Side-chain replacements in an antibody Fv directed at a DUF38 domain-containing protein

A surface that mixes hydrophobic side chains with histidines and charges of both signs poses a chemical problem: a binder must cover the nonpolar parts without leaving buried polar groups unpaired. The site considered here, on a DUF38 domain-containing protein from Cytophagales, was of this kind. All structures and effects on binding described below were computed predictions, and none was measured in a laboratory.

Target sequence: MSQVTSDSQQLLFETSHSSLHQCDELERYILQFKGDSIHFRACELITFKRKVQKIDLVKLLDSETPDVEIVHMPHCDRIFAFTIEDVLELKELFAGAFTMLELNSMIHRQLVRRPF

Starting Fv: VH: QVQLVQSGAEVKKPGSSVKVSCKASGYTFTDYNIHWVRQAPGQGLEWMGIIYPKYGFAYYNQRFKGRVTITADESTSTAYMELSSLRSEDTAVYYCARIGGSLGALAYWGQGTLVTVSS VL: DIVMTQTPLSLSVTPGQPASISCRSSQSLEISEDDTYLHWYLQKPGQSPQLLIYKVSNRFSGVPDRFSGSGSGTDFTLKISRVEAEDVGVYYCMQMVDDPFTFGQGTKLEIK

Modelled complex:
Amino acid sequence: MSQVTSDSQQLLFETSHSSLHQCDELERYILQFKGDSIHFRACELITFKRKVQKIDLVKLLDSETPDVEIVHMPHCDRIFAFTIEDVLELKELFAGAFTMLELNSMIHRQLVRRPF
Amino acid sequence: QVQLVQSGAEVKKPGSSVKVSCKASGYTFTDYNIHWVRQAPGQGLEWMGIIYPKYGFAYYNQRFKGRVTITADESTSTAYMELSSLRSEDTAVYYCARIGGSLGALAYWGQGTLVTVSS
Amino acid sequence: DIVMTQTPLSLSVTPGQPASISCRSSQSLEISEDDTYLHWYLQKPGQSPQLLIYKVSNRFSGVPDRFSGSGSGTDFTLKISRVEAEDVGVYYCMQMVDDPFTFGQGTKLEIK
Repeated sequence: MSQVTSDSQQLLFETSHSSLHQCDELERYILQFKGDSIHFRACELITFKRKVQKIDLVKLLDSETPDVEIVHMPHCDRIFAFTIEDVLELKELFAGAFTMLELNSMIHRQLVRRPF
Repeated sequence: QVQLVQSGAEVKKPGSSVKVSCKASGYTFTDYNIHWVRQAPGQGLEWMGIIYPKYGFAYYNQRFKGRVTITADESTSTAYMELSSLRSEDTAVYYCARIGGSLGALAYWGQGTLVTVSS
Repeated sequence: DIVMTQTPLSLSVTPGQPASISCRSSQSLEISEDDTYLHWYLQKPGQSPQLLIYKVSNRFSGVPDRFSGSGSGTDFTLKISRVEAEDVGVYYCMQMVDDPFTFGQGTKLEIK
């Protein structure tokens, strides 16, 4: 009996408690974060990344503000609460993952446009 | 089968607070967010905020930040919306609502709660 | 905030005749690739809003096929092919693309 094989997934970047994979067959990005698996289309991932990047870490360090930042993702009707540590980890993850995506795109252009 | 039943109408004075309840039934309460929407008499609909009942995470329309608090009690399958420092323009019908699963739209609505603010 | 603008704001229709309601958004609602979270509601007199059309063109369960939705980008239309007496009420478009979620001003439909 043959095993059901999963789609090819490329690891883009990982941190201590998170990883981001690209799945070409499903045309999705898969975020693993502290035991949760969250699937994104490209535009949803970009929106999520922008929301995380806008979080003001200085305000989170202020003792008069909440210990967590609430992020609402309308497309999946999801609400997240992120600590400072969570935000720092997600910022690191996205910096690494989007750098990898840029590099992969540049490598593809070099191969397609042969220099001679 | 999915039902959202709200508390009864209230008459309040300016400067006071009101807390409206929304009791959910016919589904697992913690699986879906509860939205709050209000409607002033003869006016349109205004989205106020949302709560994820499992952990009590709430997100607010910035128009109401500082005056609205949305909470949930998992043990009674009930969401609450509290609006403080009431003004006459807060006179409205307040609705709770839930999405219709994969539809992505608010398919289930409470019957509404009229809150009248008058001196 | 995404501003939703409906036209007309009031509509008086002879029974059996068609009706058309326009909804325009201040920015594209197609930011999500495969889905456009633009919905249509009917609020009958004295009732809660009820879902008619979700994601531009999908009829909610129990909604008669005389109701249809169309559009893309920033321009959306709700059509009623043959208005009946039970269609009286206020129609709202709503976006659920970005916070805060917003509604159009409403279009009141009356029978002549």

Residues were numbered sequentially along each chain, without an antibody numbering scheme. Each candidate was made from, and compared with, the best design so far, called the template.

For heavy-chain I99T, the predicted verdict on binding was unfavorable. Ile99, in CDR-H3, had rested against target Asp77, whereas the threonine candidate could not be placed reliably on the target. Threonine is also branched but is smaller and carries a hydroxyl, so a loss of nonpolar contact may have been responsible.

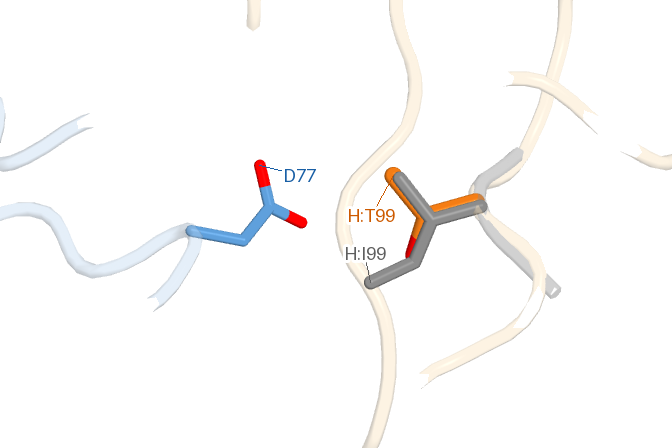
Heavy-chain I99T laid onto the template's pose beside target Asp77, with the old side chain in gray, the new one in orange and the target in blue. Only one of the repeated predictions is pictured each time, with dashes for its possible hydrogen bonds; the text follows the consensus of the predictions, so the two can differ.

Light-chain S32F was predicted to benefit binding relative to the template. In CDR-L1, Ser32 had only grazed target Arg41 and Cys43, and phenylalanine likewise only brushed Cys43. However, the salt bridge to target Arg41 passed from light-chain Asp35 to light-chain Asp34, which also met target Cys43. The benefit may therefore have come from a repositioned loop. This candidate became the template.

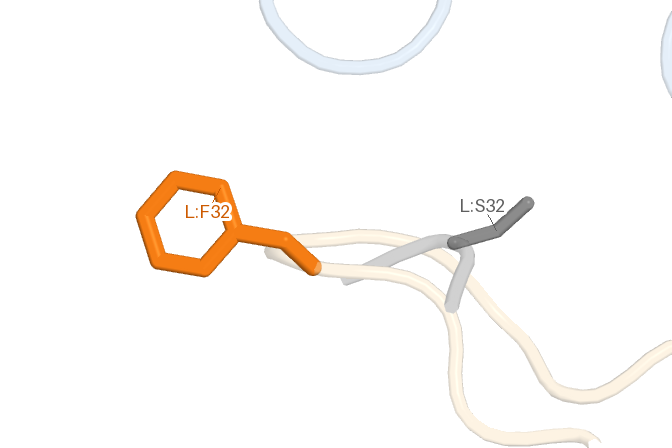
Light-chain S32F, with the earlier binder laid onto the new pose.

Heavy-chain I51F sent predicted binding sharply down. Ile51, in CDR-H2, had made only marginal contact with target Ile79, and the candidate had no dependable bound arrangement. So slight a contact did not explain the loss, although the larger ring may have disturbed the loop.

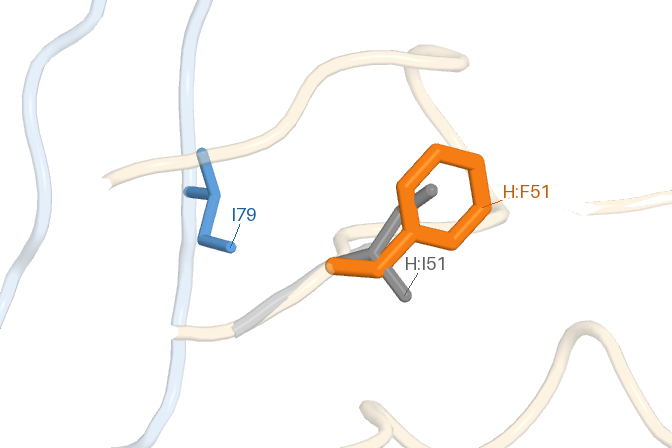
Heavy-chain I51F laid onto the template's pose, with target Ile79.

Upon light-chain D34T, the complex was expected to form far less readily. Asp34 of CDR-L1 had paired with target Arg41, lain against Cys43 and hydrogen-bonded to His75. With threonine, no convincing complex was obtained. A neutral side chain cannot form a salt bridge to arginine, which probably contributed.

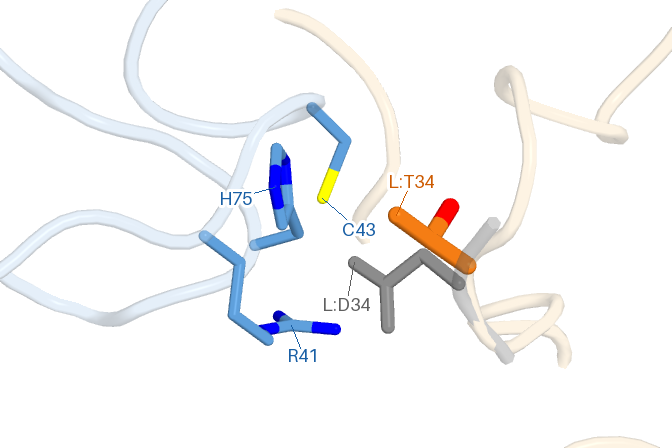
Light-chain D34T laid onto the template's pose, with target Arg41, Cys43 and His75.

When it came to heavy-chain Y52F, modelled binding became much worse. Tyr52 of CDR-H2 had leaned on target Ile79, but the candidate's placement on the target was uncertain. Since only a hydroxyl was removed, the position appeared to need some polar character.

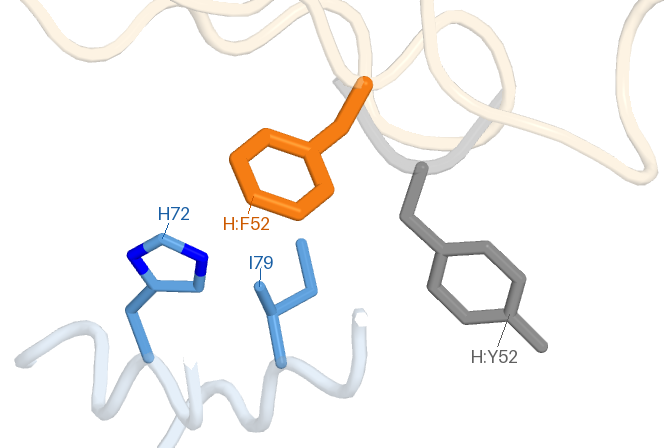
Heavy-chain Y52F, with target His72 and Ile79.

For heavy-chain Y52D, the computed verdict on binding was favorable. Aspartate touched target Ile79 as tyrosine had, so the contacts did not account for the gain. Taken with the phenylalanine result, it suggested that a polar group mattered more here than an aromatic ring. The replacement joined light-chain S32F in the template.

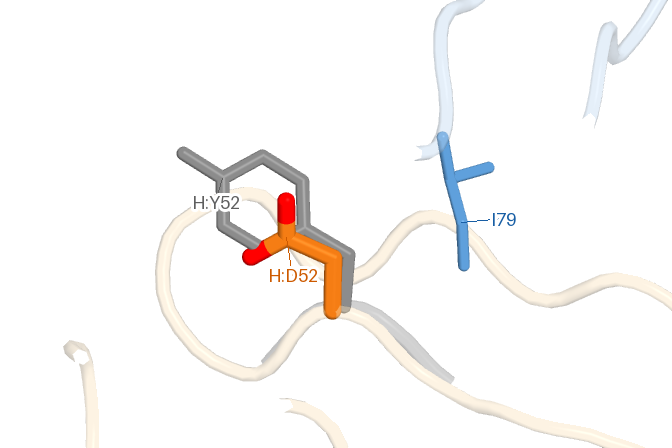
Heavy-chain Y52D, with target Ile79.

Light-chain F101I was predicted to be strongly beneficial for binding. Phe101 of CDR-L3 had contacted target His72 and Pro74, and isoleucine kept only Pro74. Nearby, light-chain Met96 gained a backbone-to-backbone hydrogen bond with target His75, and light-chain Asp99 reached target Pro74. Heavy-chain Phe57 exchanged contact with target Ile79 for Ile70. The smaller side chain plausibly let CDR-L3 settle closer to the target loop, and the replacement was carried forward.

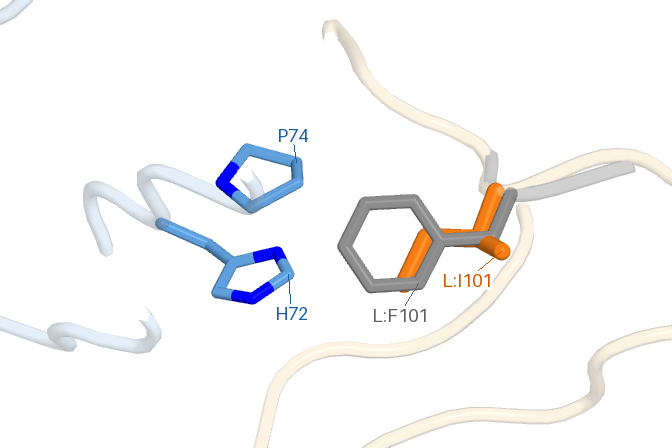
Light-chain F101I, with target His72 and Pro74.

Light-chain I101P left predicted binding about level with the template. Proline preserved the contact with target Pro74, although heavy-chain Phe57 parted from target Ile70. Either compact nonpolar residue seemed to suit the position, and isoleucine was retained.

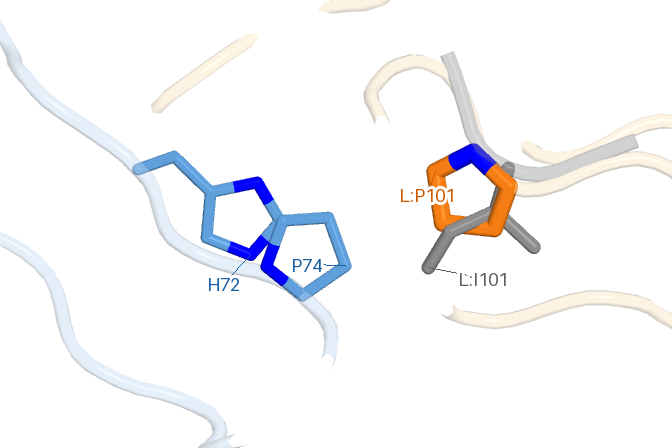
Light-chain I101P, with target His72 and Pro74.

Upon light-chain Y37T, the complex was expected to form about as readily. Both residues at this CDR-L1 position lay against target His75. Light-chain Phe32 moved from target Ile46 to Cys43, Glu44 and Thr47, while light-chain Ile31 and Asp34 lost their packing against target His75 and Cys43, respectively. These shifts may have offset one another, and the template was unchanged.

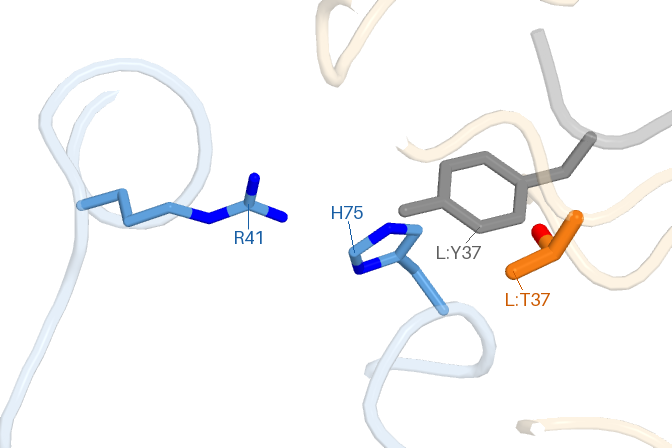
Light-chain Y37T, with target Arg41 and His75.

As for heavy-chain F57I, modelled binding stayed roughly where it was. Phe57 of CDR-H2 had covered the target strand residues Ile70, Phe80 and Ala81, and isoleucine covered Ile70, Ile79 and Ala81. This hydrophobic patch apparently accepted either an aromatic or an aliphatic partner. Phenylalanine was kept.

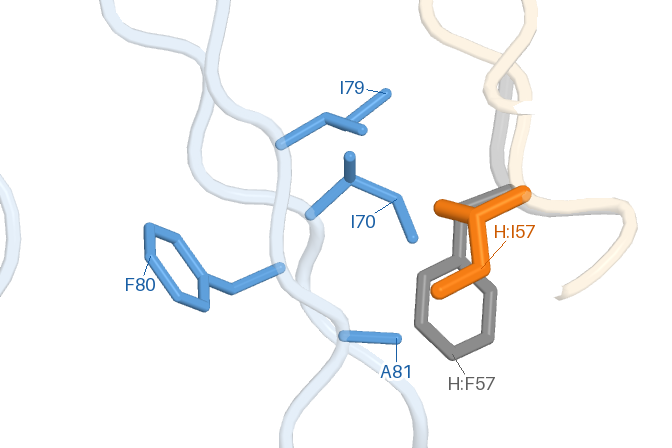
Heavy-chain F57I, with target Ile70, Ile79, Phe80 and Ala81.

For light-chain M96T, the predicted verdict on binding was neutral. The hydrogen bond from this CDR-L3 position to target His75 persisted, as might be expected of a bond between backbones. Threonine added contact with target Pro74, and light-chain Ile31 with target Cys43, without evident benefit. The replacement was not adopted.

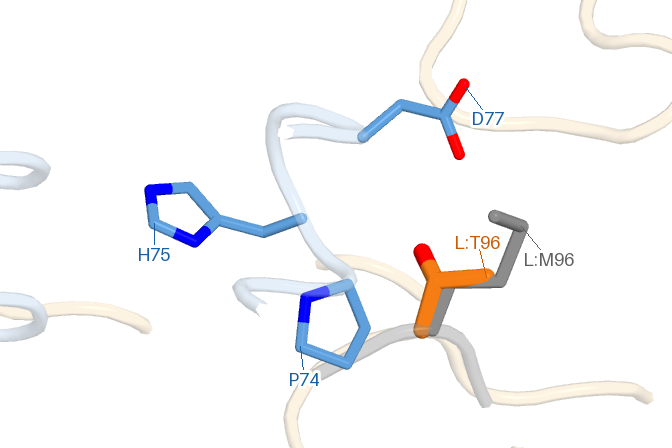
Light-chain M96T, with target Pro74, His75 and Asp77.

Heavy-chain N33S was predicted to be detrimental to binding. Asn33 of CDR-H1 had sat against target Asp77 and hydrogen-bonded to both its side chain and its backbone. Serine scarcely reached target Asp77 or Ile79 and was probably too short to make those bonds. A new contact between heavy-chain Phe57 and target Ile79 did not compensate.

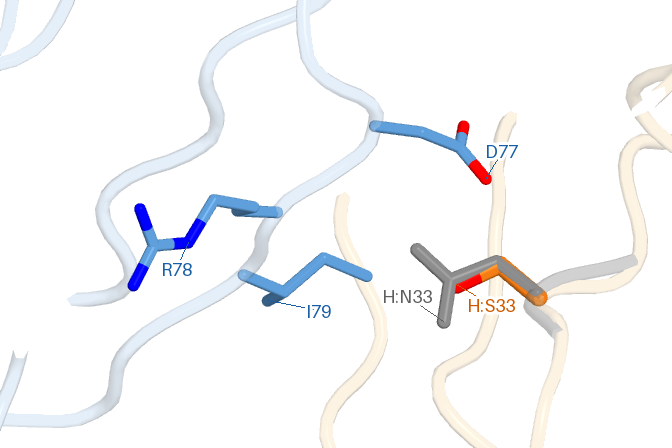
Heavy-chain N33S, with target Asp77, Arg78 and Ile79.

Heavy-chain I99V left computed binding essentially flat. Valine rested against target Asp77 as isoleucine had. Because valine and threonine are nearly the same shape, the earlier loss with threonine more likely reflected polarity than size. The template kept isoleucine.

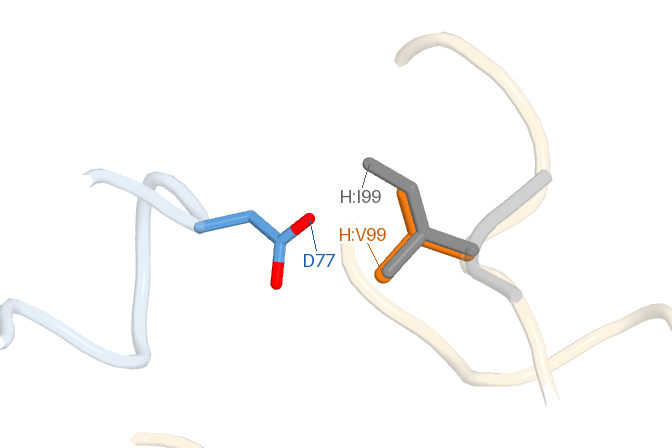
Heavy-chain I99V, with target Asp77.

Upon heavy-chain I50K, the complex was predicted to form much less readily. Lysine preserved the contacts of this CDR-H2 position with target His72 and Ile79, adding a hydrogen bond to His72 and a salt bridge to Asp77. Elsewhere, heavy-chain Phe57 and Tyr59 both lost target Ile70, and light-chain Asp98 lost its salt bridge to target Lys51. Those losses, and perhaps the cost of burying a charge, appeared to outweigh the new bonds.

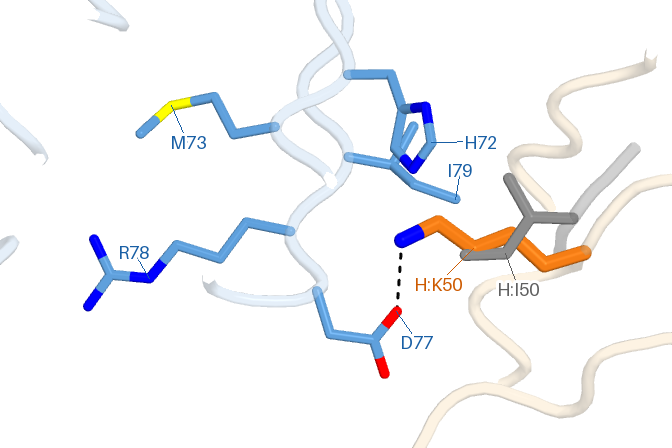
Heavy-chain I50K, with target His72, Met73, Asp77, Arg78 and Ile79.

When it came to light-chain V97W, modelled binding became worse. Val97 of CDR-L3 had only skimmed target Pro74, whereas tryptophan lay against target His75, and light-chain Tyr37 gained a hydrogen bond to target Arg41. The added contacts did not explain the decline, though the bulky indole may have been hard to accommodate.

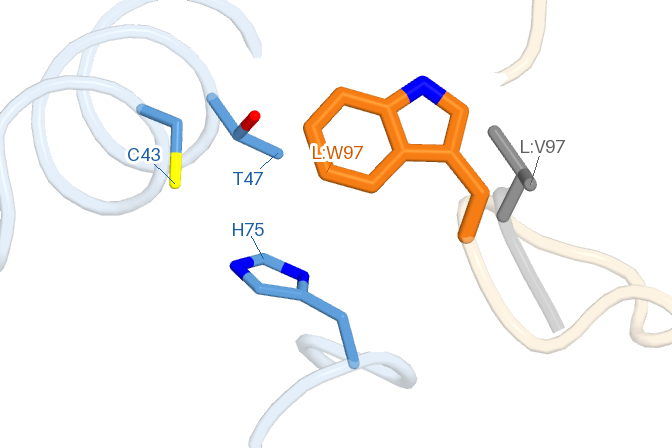
Light-chain V97W, with target Cys43, Thr47 and His75.

For heavy-chain N33F, the computed verdict on binding was strongly unfavorable. Phenylalanine spread over target Asp77, Arg78 and Ile79 but made neither of the asparagine's hydrogen bonds, and heavy-chain Ile50 lost contact with target Ile79. Together with the serine result, this suggested that the position depended on well-placed hydrogen bonds, for which broader contact was no substitute.

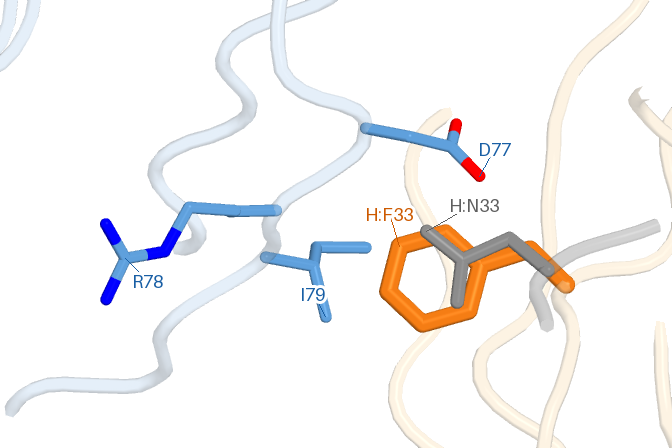
Heavy-chain N33F, with target Asp77, Arg78 and Ile79.

The best design overall combined heavy-chain Y52D with light-chain S32F/F101I. It was predicted to bind far better than the starting Fv, and its interface was modelled with confidence.

Final Fv: VH: QVQLVQSGAEVKKPGSSVKVSCKASGYTFTDYNIHWVRQAPGQGLEWMGIIDPKYGFAYYNQRFKGRVTITADESTSTAYMELSSLRSEDTAVYYCARIGGSLGALAYWGQGTLVTVSS VL: DIVMTQTPLSLSVTPGQPASISCRSSQSLEIFEDDTYLHWYLQKPGQSPQLLIYKVSNRFSGVPDRFSGSGSGTDFTLKISRVEAEDVGVYYCMQMVDDPITFGQGTKLEIK

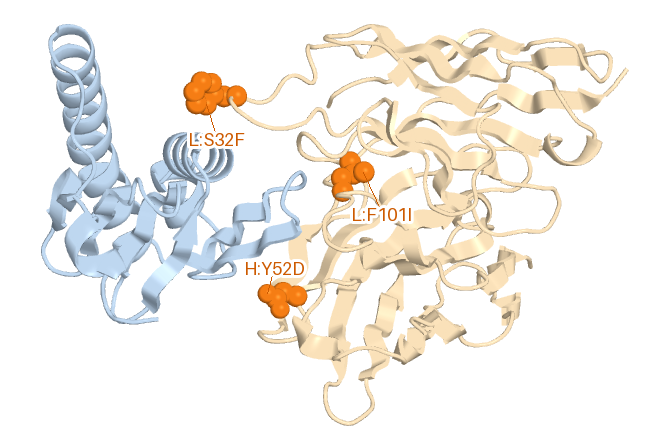
The whole final complex, with the target in pale blue, the binder in pale orange and the side chains that differ from the start as orange spheres.

On the heavy-chain side, the predictions favored surrounding target Asp77 with hydrogen-bonding partners, Asn33 and the unvaried His35, and with a nonpolar isoleucine or valine at position 99. The target strands were best served by heavy-chain Ile50, a polar residue at 52 (preferably aspartate) and a hydrophobic one at 57, supported by Trp47 and Tyr59, neither of which was varied.

On the light-chain side, they favored phenylalanine at position 32, aspartate at 34 opposite target Arg41, and a compact nonpolar residue at 101 against target Pro74. The backbone of light-chain residue 96 bonded to target His75 with either side chain tried, and light-chain Asp98 and Asp99 paired with target Lys51. The predictions argued against serine or phenylalanine at heavy-chain 33, lysine at 50, phenylalanine at 51 or 52 and threonine at 99, and likewise against threonine at light-chain 34 and large aromatic rings at light-chain 97 or 101.